The target was an MmpS family transport accessory protein from Mycobacteriaceae, possibly a single domain of it.

Target sequence: MYKAHQSSEPGAVMAVPPPQAPEEFTPKHMTYELFGDVGSGGMLSYIDVDGYPHEVNLTELPWSHVETTNLSVVSGSISAQVHGGQVGCRMLVDDVVRDEQTATRQDADVTCRVKSA

Starting binder sequence: MKKKKFETEEEEIEYRMMIYEIYFKARLYFKNPIKKGDLSEINFKNIFKEDYSEEEIEEALEEFEEIMKKKAA

Here is the predicted structure of the unmutated complex.
Amino acid sequence: MYKAHQSSEPGAVMAVPPPQAPEEFTPKHMTYELFGDVGSGGMLSYIDVDGYPHEVNLTELPWSHVETTNLSVVSGSISAQVHGGQVGCRMLVDDVVRDEQTATRQDADVTCRVKSA
Amino acid sequence: MKKKKFETEEEEIEYRMMIYEIYFKARLYFKNPIKKGDLSEINFKNIFKEDYSEEEIEEALEEFEEIMKKKAA
Repeated sequence: MYKAHQSSEPGAVMAVPPPQAPEEFTPKHMTYELFGDVGSGGMLSYIDVDGYPHEVNLTELPWSHVETTNLSVVSGSISAQVHGGQVGCRMLVDDVVRDEQTATRQDADVTCRVKSA
Repeated sequence: MKKKKFETEEEEIEYRMMIYEIYFKARLYFKNPIKKGDLSEINFKNIFKEDYSEEEIEEALEEFEEIMKKKAA
């Protein structure tokens, strides 16, 4: 068991990884958030980072969804309605809030959009 | 593709976002499957007129219908 080859030195030797692959850019993260009072239920529709719709029946809040993309610019949206009297949406790109909306009324609905972020 | 020309993929995605917002609003108000003609009768152009022209909305609604047909096939 040779000390110069092993373990007692935590990672200092060979700590630097080789030059990284050509695709070293960190992907962007799009976060969709819904909050409020779902009441007897609700529904949402969101547009993913590739531009395709998704529909989800809401049974509880909060609700969230996170996507990643290698696109340099991202777009997306979320719309929701609840029967609990209050609903809000928030969209973040890399943890920076880009849109936030709230509504308080019977059968409240909201829409949040991110365009070219 | 089609009548509407987009300079970037992001413009195309943003256009689809408008279509799906229109469809979502229609479902909230009628709580039924929506036919193409129903969208015209609901006059969603007034809902989005500050954001988009009537021509853009009409073309976008046609595009939405095509996208939904492909997913159903």

All structures and effects on binding described here were computed by a prediction model, and none was measured in the laboratory.

## Mutant 1: Phe24Asn

Phe24Asn, in the binder's first helix, was predicted to destabilize the complex. The phenylalanine had rested against the target's strand residues Met43, Leu44, Ser45, Ser79 and Ala80, whereas the mutant could not be placed reliably on the target. Asparagine probably could not replace the ring's broad nonpolar contact. The starting design remained the incumbent, the best design so far.

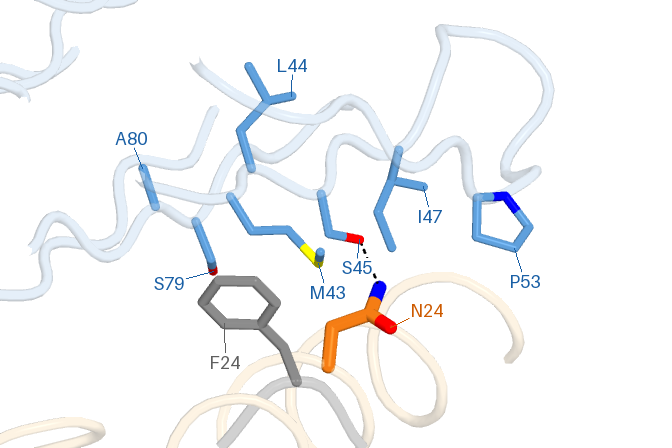
Binder mutation Phe24Asn near target Met43, Leu44, Ser45, Ser79 and Ala80, with the old side chain gray, the new one orange and target residues blue. Dashes in these pictures mark polar contacts in a single prediction; the text follows the consensus of the predictions, so the two can differ.

## Mutant 2: Tyr20Ile

Predicted affinity fell with Tyr20Ile, and the tyrosine was retained. One helical turn before Phe24, it had lain against the target's Ile47 and Pro53. The mutant's binding mode was uncertain, but aromatic rings stack well on proline, and a shorter, branched isoleucine may have fitted that surface poorly.

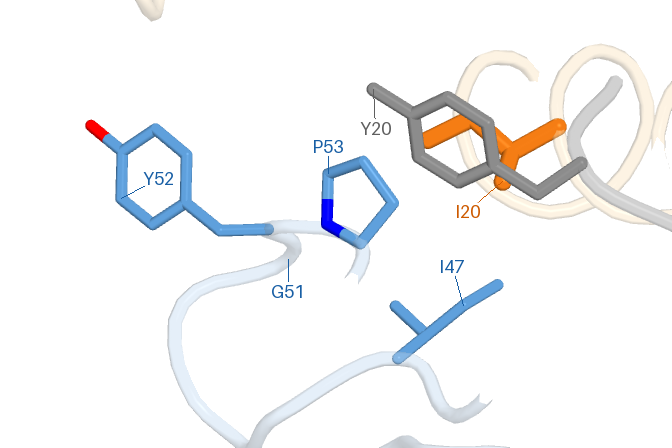
Tyr20Ile beside target Ile47 and Pro53.

## Mutant 3: Asp51Arg

The binder loop mutation Asp51Arg left predicted affinity about the same and was not adopted. The aspartate had only grazed the target's Arg113. Arginine made fuller contact with it but brought two positive charges together, so the added packing and the repulsion may have offset each other.

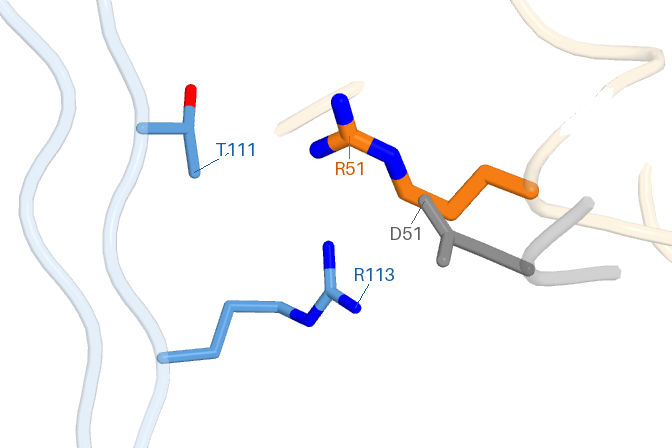
Asp51Arg near target Thr111 and Arg113, with the old binder laid onto the new pose.

## Mutant 4: Glu10Val and Tyr52Trp

Together, Glu10Val and Tyr52Trp were predicted to be harmless but no improvement, so the incumbent stood. In the first helix, Glu10 had contacted the target's Val73 and hydrogen-bonded to Ser75; valine only brushed these residues and Ser116. The binder's loop residue Tyr52 had lightly touched target Lys115, while tryptophan found no lasting contact. The Glu10 hydrogen bond thus appeared dispensable, at least in this combination.

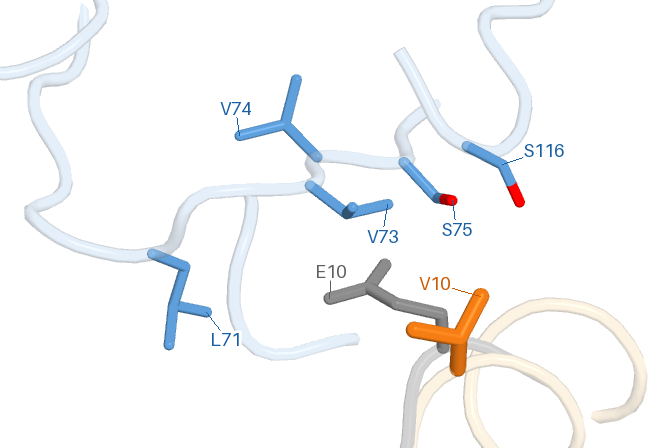
Glu10Val near target Val73, Ser75 and Ser116.

## Mutant 5: Phe24Ser

With Phe24Ser, predicted affinity was essentially unchanged, and the mutation was not kept. Serine gave up the ring's packing but hydrogen-bonded to the target's Ser45, and the binder shifted. Its Glu21 and Lys25 gained hydrogen bonds to target Ser77 and Thr111, respectively, while Ile13 lost its packing with target Gly51, Tyr20 with Ile47, and Glu21 with Thr111. The new polar contacts may have compensated for the ring, an arrangement not seen with asparagine.

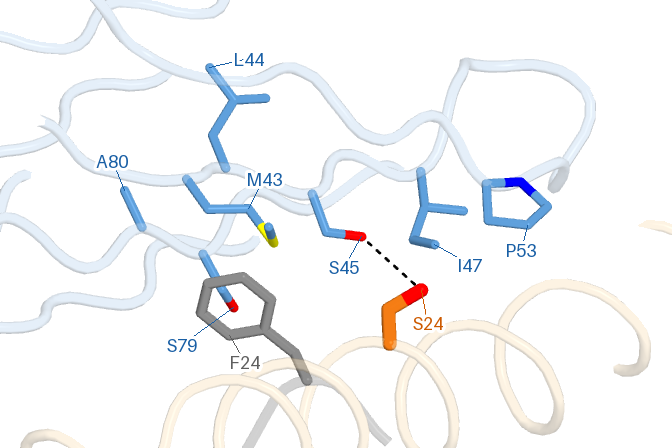
Phe24Ser near target Met43, Leu44, Ser45, Ser79 and Ala80.

## Mutant 6: Glu21Asp and Phe24Val

The mutant combining Glu21Asp and Phe24Val was expected to be a weaker binder and was set aside. Glu21 had lain against the target's Thr111 and formed a salt bridge with Arg113. Aspartate kept the charge with less reach, and valine offered less surface than phenylalanine and no hydroxyl like serine's. No dependable complex emerged, and either mutation could have been responsible.

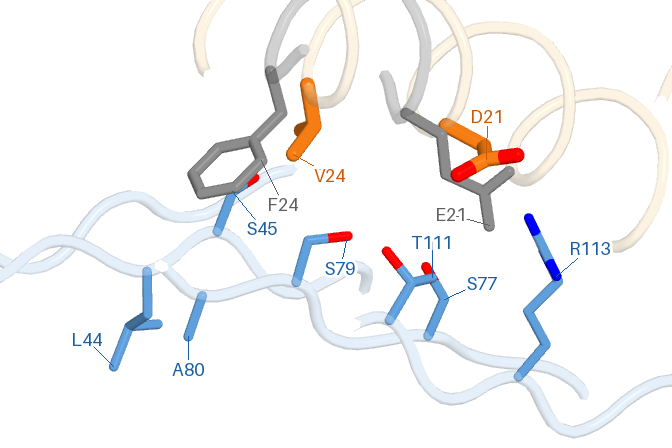
Glu21Asp and Phe24Val near target Ser45, Ser79, Thr111 and Arg113, with the mutant laid onto the earlier design's pose.

## Mutant 7: Glu21Gln and Arg27Gln

Predicted affinity was lower with Glu21Gln and Arg27Gln, and neither was carried forward. These first-helix residues had formed salt bridges with the target's Arg113 and Glu55, respectively. Glutamine can hydrogen-bond but has no charge, so the loss of ion pairing plausibly explained the unreliable docking, although the two effects could not be separated.

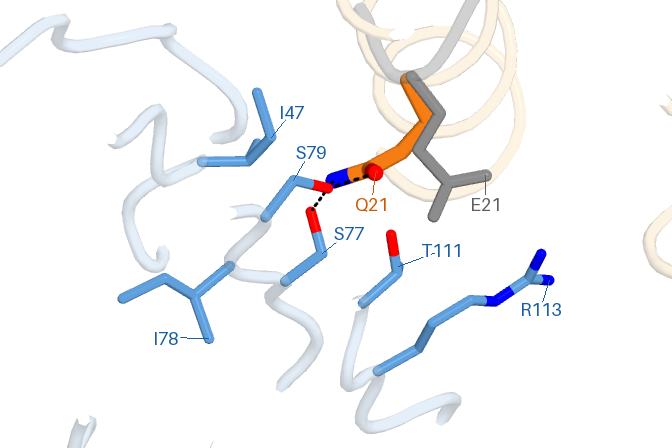
Glu21Gln near target Ser77, Thr111 and Arg113.

## Mutant 8: Lys25Leu

Lys25Leu was predicted to stabilize the complex, and this mutant became the incumbent. The lysine, in the first helix, had formed a salt bridge with the target's Asp109; leucine made only glancing contact with Ser79, Asp109 and Thr111. Elsewhere, binder Arg16 settled against target Tyr52, and Glu21 traded its contact with Thr111 for packing and a hydrogen bond with Ser77. Binder Ile13 and Phe24 lost contact with target Gly51 and Ala80, respectively. The gain may have come from this reseating of the helix, or from leucine's helical propensity, more than from its own contacts.

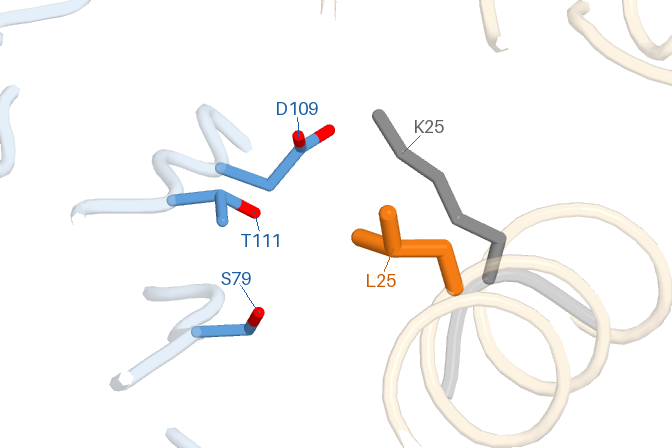
Lys25Leu near target Ser79, Asp109 and Thr111.

## Mutant 9: Tyr23Arg, Phe24His and Leu25Phe

Predicted affinity fell sharply when Tyr23Arg, Phe24His and Leu25Phe were combined, leaving the incumbent in place. Tyr23 had made no persistent target contact and Leu25 only light ones, but Phe24 had covered the target's Met43, Leu44, Ser45, Glu55 and Ser79. The mutant had no trustworthy placement. A more polar ring at 24, extra bulk at 25 or the new charge at 23 could each have contributed.

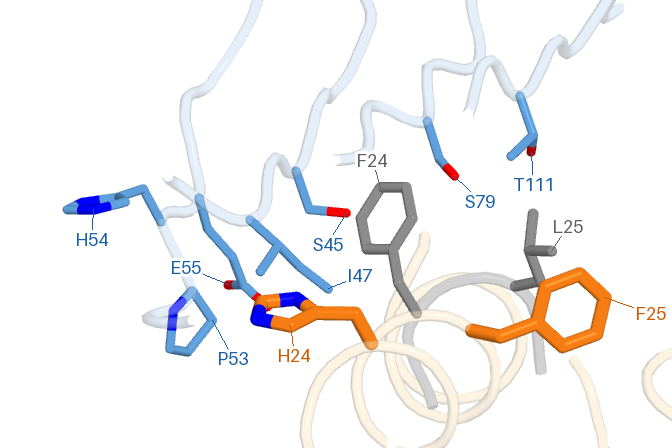
Phe24His and Leu25Phe near target Ser45, Glu55, Ser79 and Thr111.

## Mutant 10: Tyr29Lys

The Tyr29Lys mutant was expected to be a stronger binder and replaced the incumbent. The tyrosine, in the first helix, had only skimmed the target's Arg105 and Asp109, and lysine made no sustained contact at all. The contacts did not explain the gain.

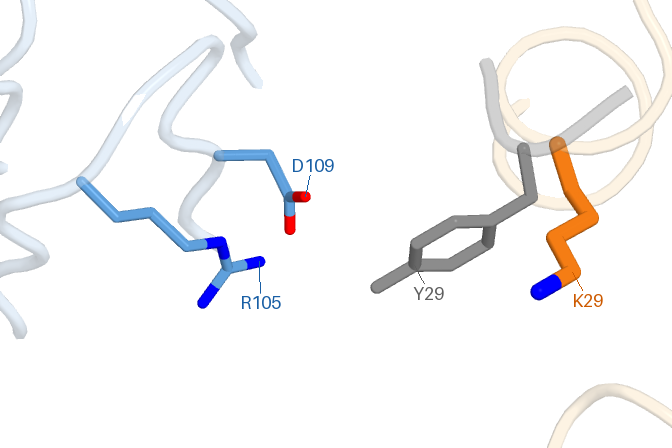
Tyr29Lys near target Arg105 and Asp109.

## Mutant 11: Glu14Arg

Glu14Arg was predicted to be very harmful and was rejected. In the incumbent's first helix, Glu14 had lain against the target's Lys115, formed a salt bridge with it and hydrogen-bonded to Ser116. The mutant's position on the target was unresolved. A long, positive side chain beside Lys115 probably introduced repulsion, crowding or both.

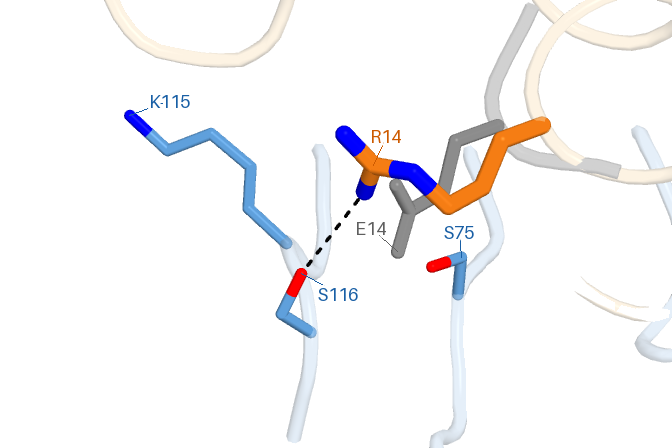
Glu14Arg near target Ser75, Lys115 and Ser116.

## Mutant 12: Arg27Met

Predicted affinity was far lower with Arg27Met, so the arginine stayed. It had formed a salt bridge with the target's strand residue Glu55, which the long but uncharged methionine could not do, and no reliable binding mode was found. Consistent with the earlier double mutant containing Arg27Gln, this suggested that a positive charge mattered here.

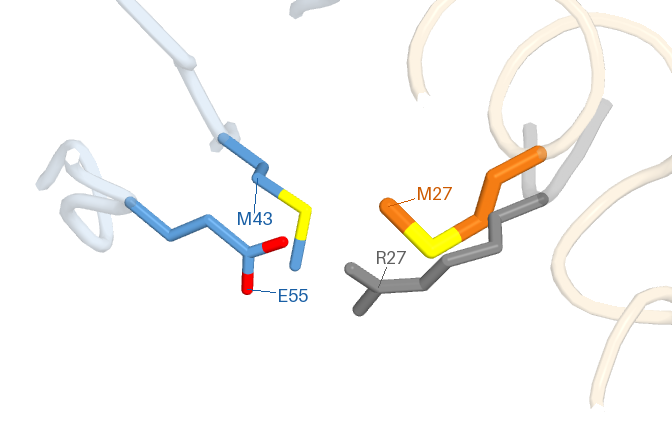
Arg27Met near target Met43 and Glu55.

## Mutant 13: Glu14Asn, Arg27Lys and Ile67Met

Predicted affinity rose with Glu14Asn, Arg27Lys and Ile67Met, and all three entered the incumbent. Asn14 gave up the salt bridge to the target's Lys115 but still lay against it, and hydrogen-bonded to Ser75 as well as Ser116. Binder Glu10 also gained a hydrogen bond to Ser116. Lys27 preserved the salt bridge with target Glu55, while position 67, in the third helix, had no stable target contact before or after. No single mutation could be credited, but position 14 apparently did not need a negative charge, nor position 27 an arginine specifically.

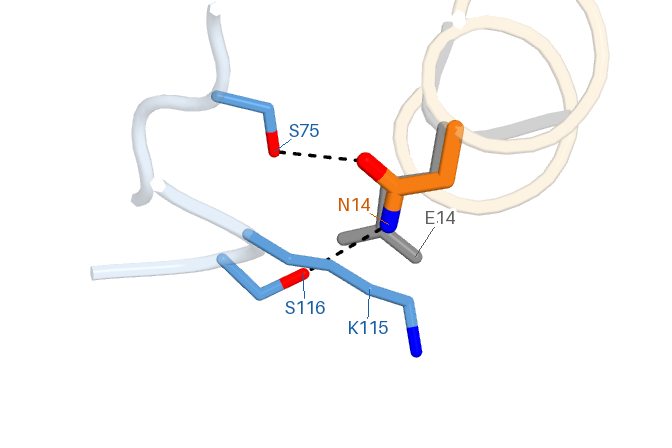
Glu14Asn near target Ser75, Lys115 and Ser116.

## Mutant 14: Tyr20Gln

Tyr20Gln was predicted to destabilize the complex and was discarded. Glutamine kept the tyrosine's contact with the target's Pro53 and also reached Ile47. However, binder Ile13 lost its packing against target Asp50 and Arg16 its hydrogen bond to that residue's backbone, although Glu9 was also relieved of a like-charge approach to it. Taken with Tyr20Ile, this suggested that the aromatic ring helped seat the helix beside the target's Asp50 loop.

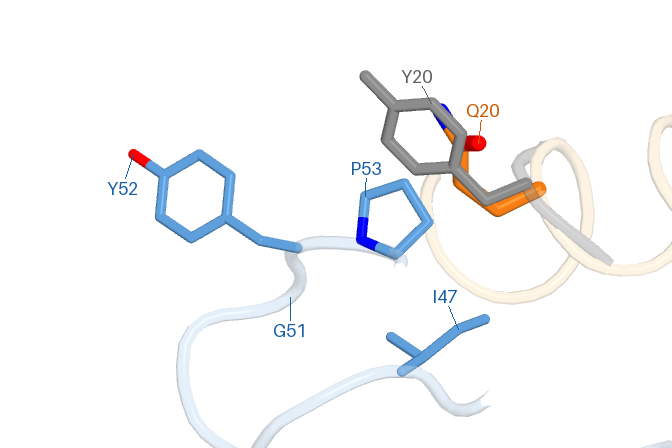
Tyr20Gln beside target Ile47, Gly51, Tyr52 and Pro53.

## Mutant 15: Lys2Phe and Tyr23Leu

The pair Lys2Phe and Tyr23Leu was predicted to be helpful, giving a new incumbent. Position 2, in the binder's N-terminal loop, had no regular target contact with either side chain. Tyr23 had just brushed the target's Glu55, and leucine lost even that. The interface offered no clear explanation, and neither mutation was tested alone.

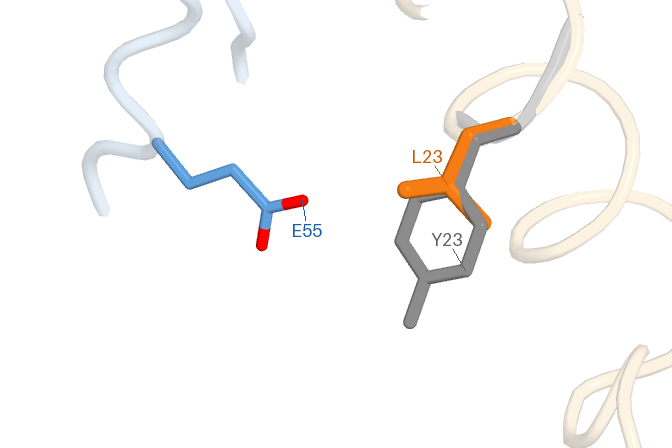
Tyr23Leu near target Glu55.

## Mutant 16: Leu28Ile

Leu28Ile made little difference to predicted affinity, and the incumbent was retained. The leucine, in the first helix, had rested on the target's Gln81. Isoleucine kept that contact and added Asp109, while binder Phe24 lost contact with target Glu55. The site seemed to accommodate either aliphatic shape.

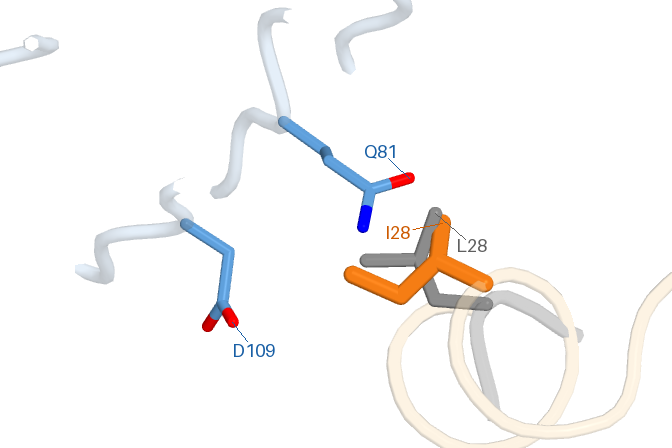
Leu28Ile beside target Gln81 and Asp109.

## The final design and the target's preferences

The best design was mutant 15, which carried Lys2Phe, Glu14Asn, Tyr23Leu, Lys25Leu, Arg27Lys, Tyr29Lys and Ile67Met. Its interface was modelled with confidence, and its predicted affinity was far higher than that of the starting design.

Final binder sequence: MFKKKFETEEEEINYRMMIYEILFLAKLKFKNPIKKGDLSEINFKNIFKEDYSEEEIEEALEEFEEMMKKKAA

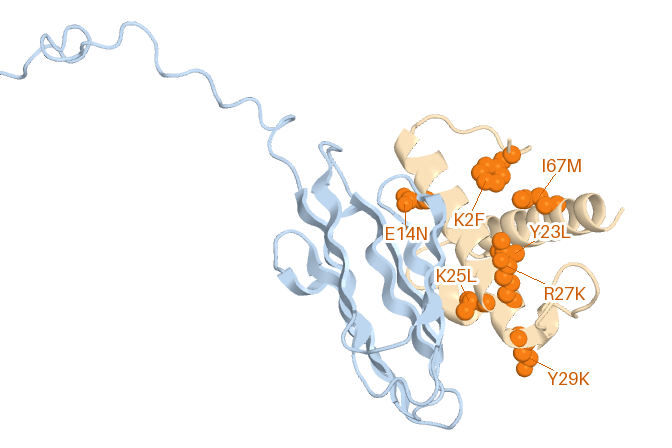
The whole final complex, with the target pale blue, the binder pale orange and the side chains that differ from the start as orange spheres.

The predictions favored a helix lying across the target's strands, with aromatic residues at binder positions 20 and 24. Tyr20 covered target Pro53, and Phe24 the surface around Met43, Leu44, Ser45 and Ser79; serine was tolerated at 24, but with a shifted pose and no gain. Polar contacts flanked these rings. Position 27 suited a positive residue opposite target Glu55, and position 14 a hydrogen-bonding residue, asparagine or glutamate, beside Ser75, Lys115 and Ser116. Glu21 paired with target Arg113 and Ser77, although it was never mutated alone. Leucine was preferred to lysine at 25, and either leucine or isoleucine served at 28 against target Gln81.

Binder Ile13, Arg16 and Met17 supplied further contacts that were never tested. The binder's Ile47, Phe48, Asp51 and Tyr52, in the second helix and following loop, also met target Arg113 or Lys115 in the final model. The predictions argued most strongly against arginine at 14 and uncharged methionine at 27, and also against isoleucine or glutamine at 20 and asparagine at 24. They favored replacing some marginal contacts, such as that of Tyr29, for reasons the interface did not reveal.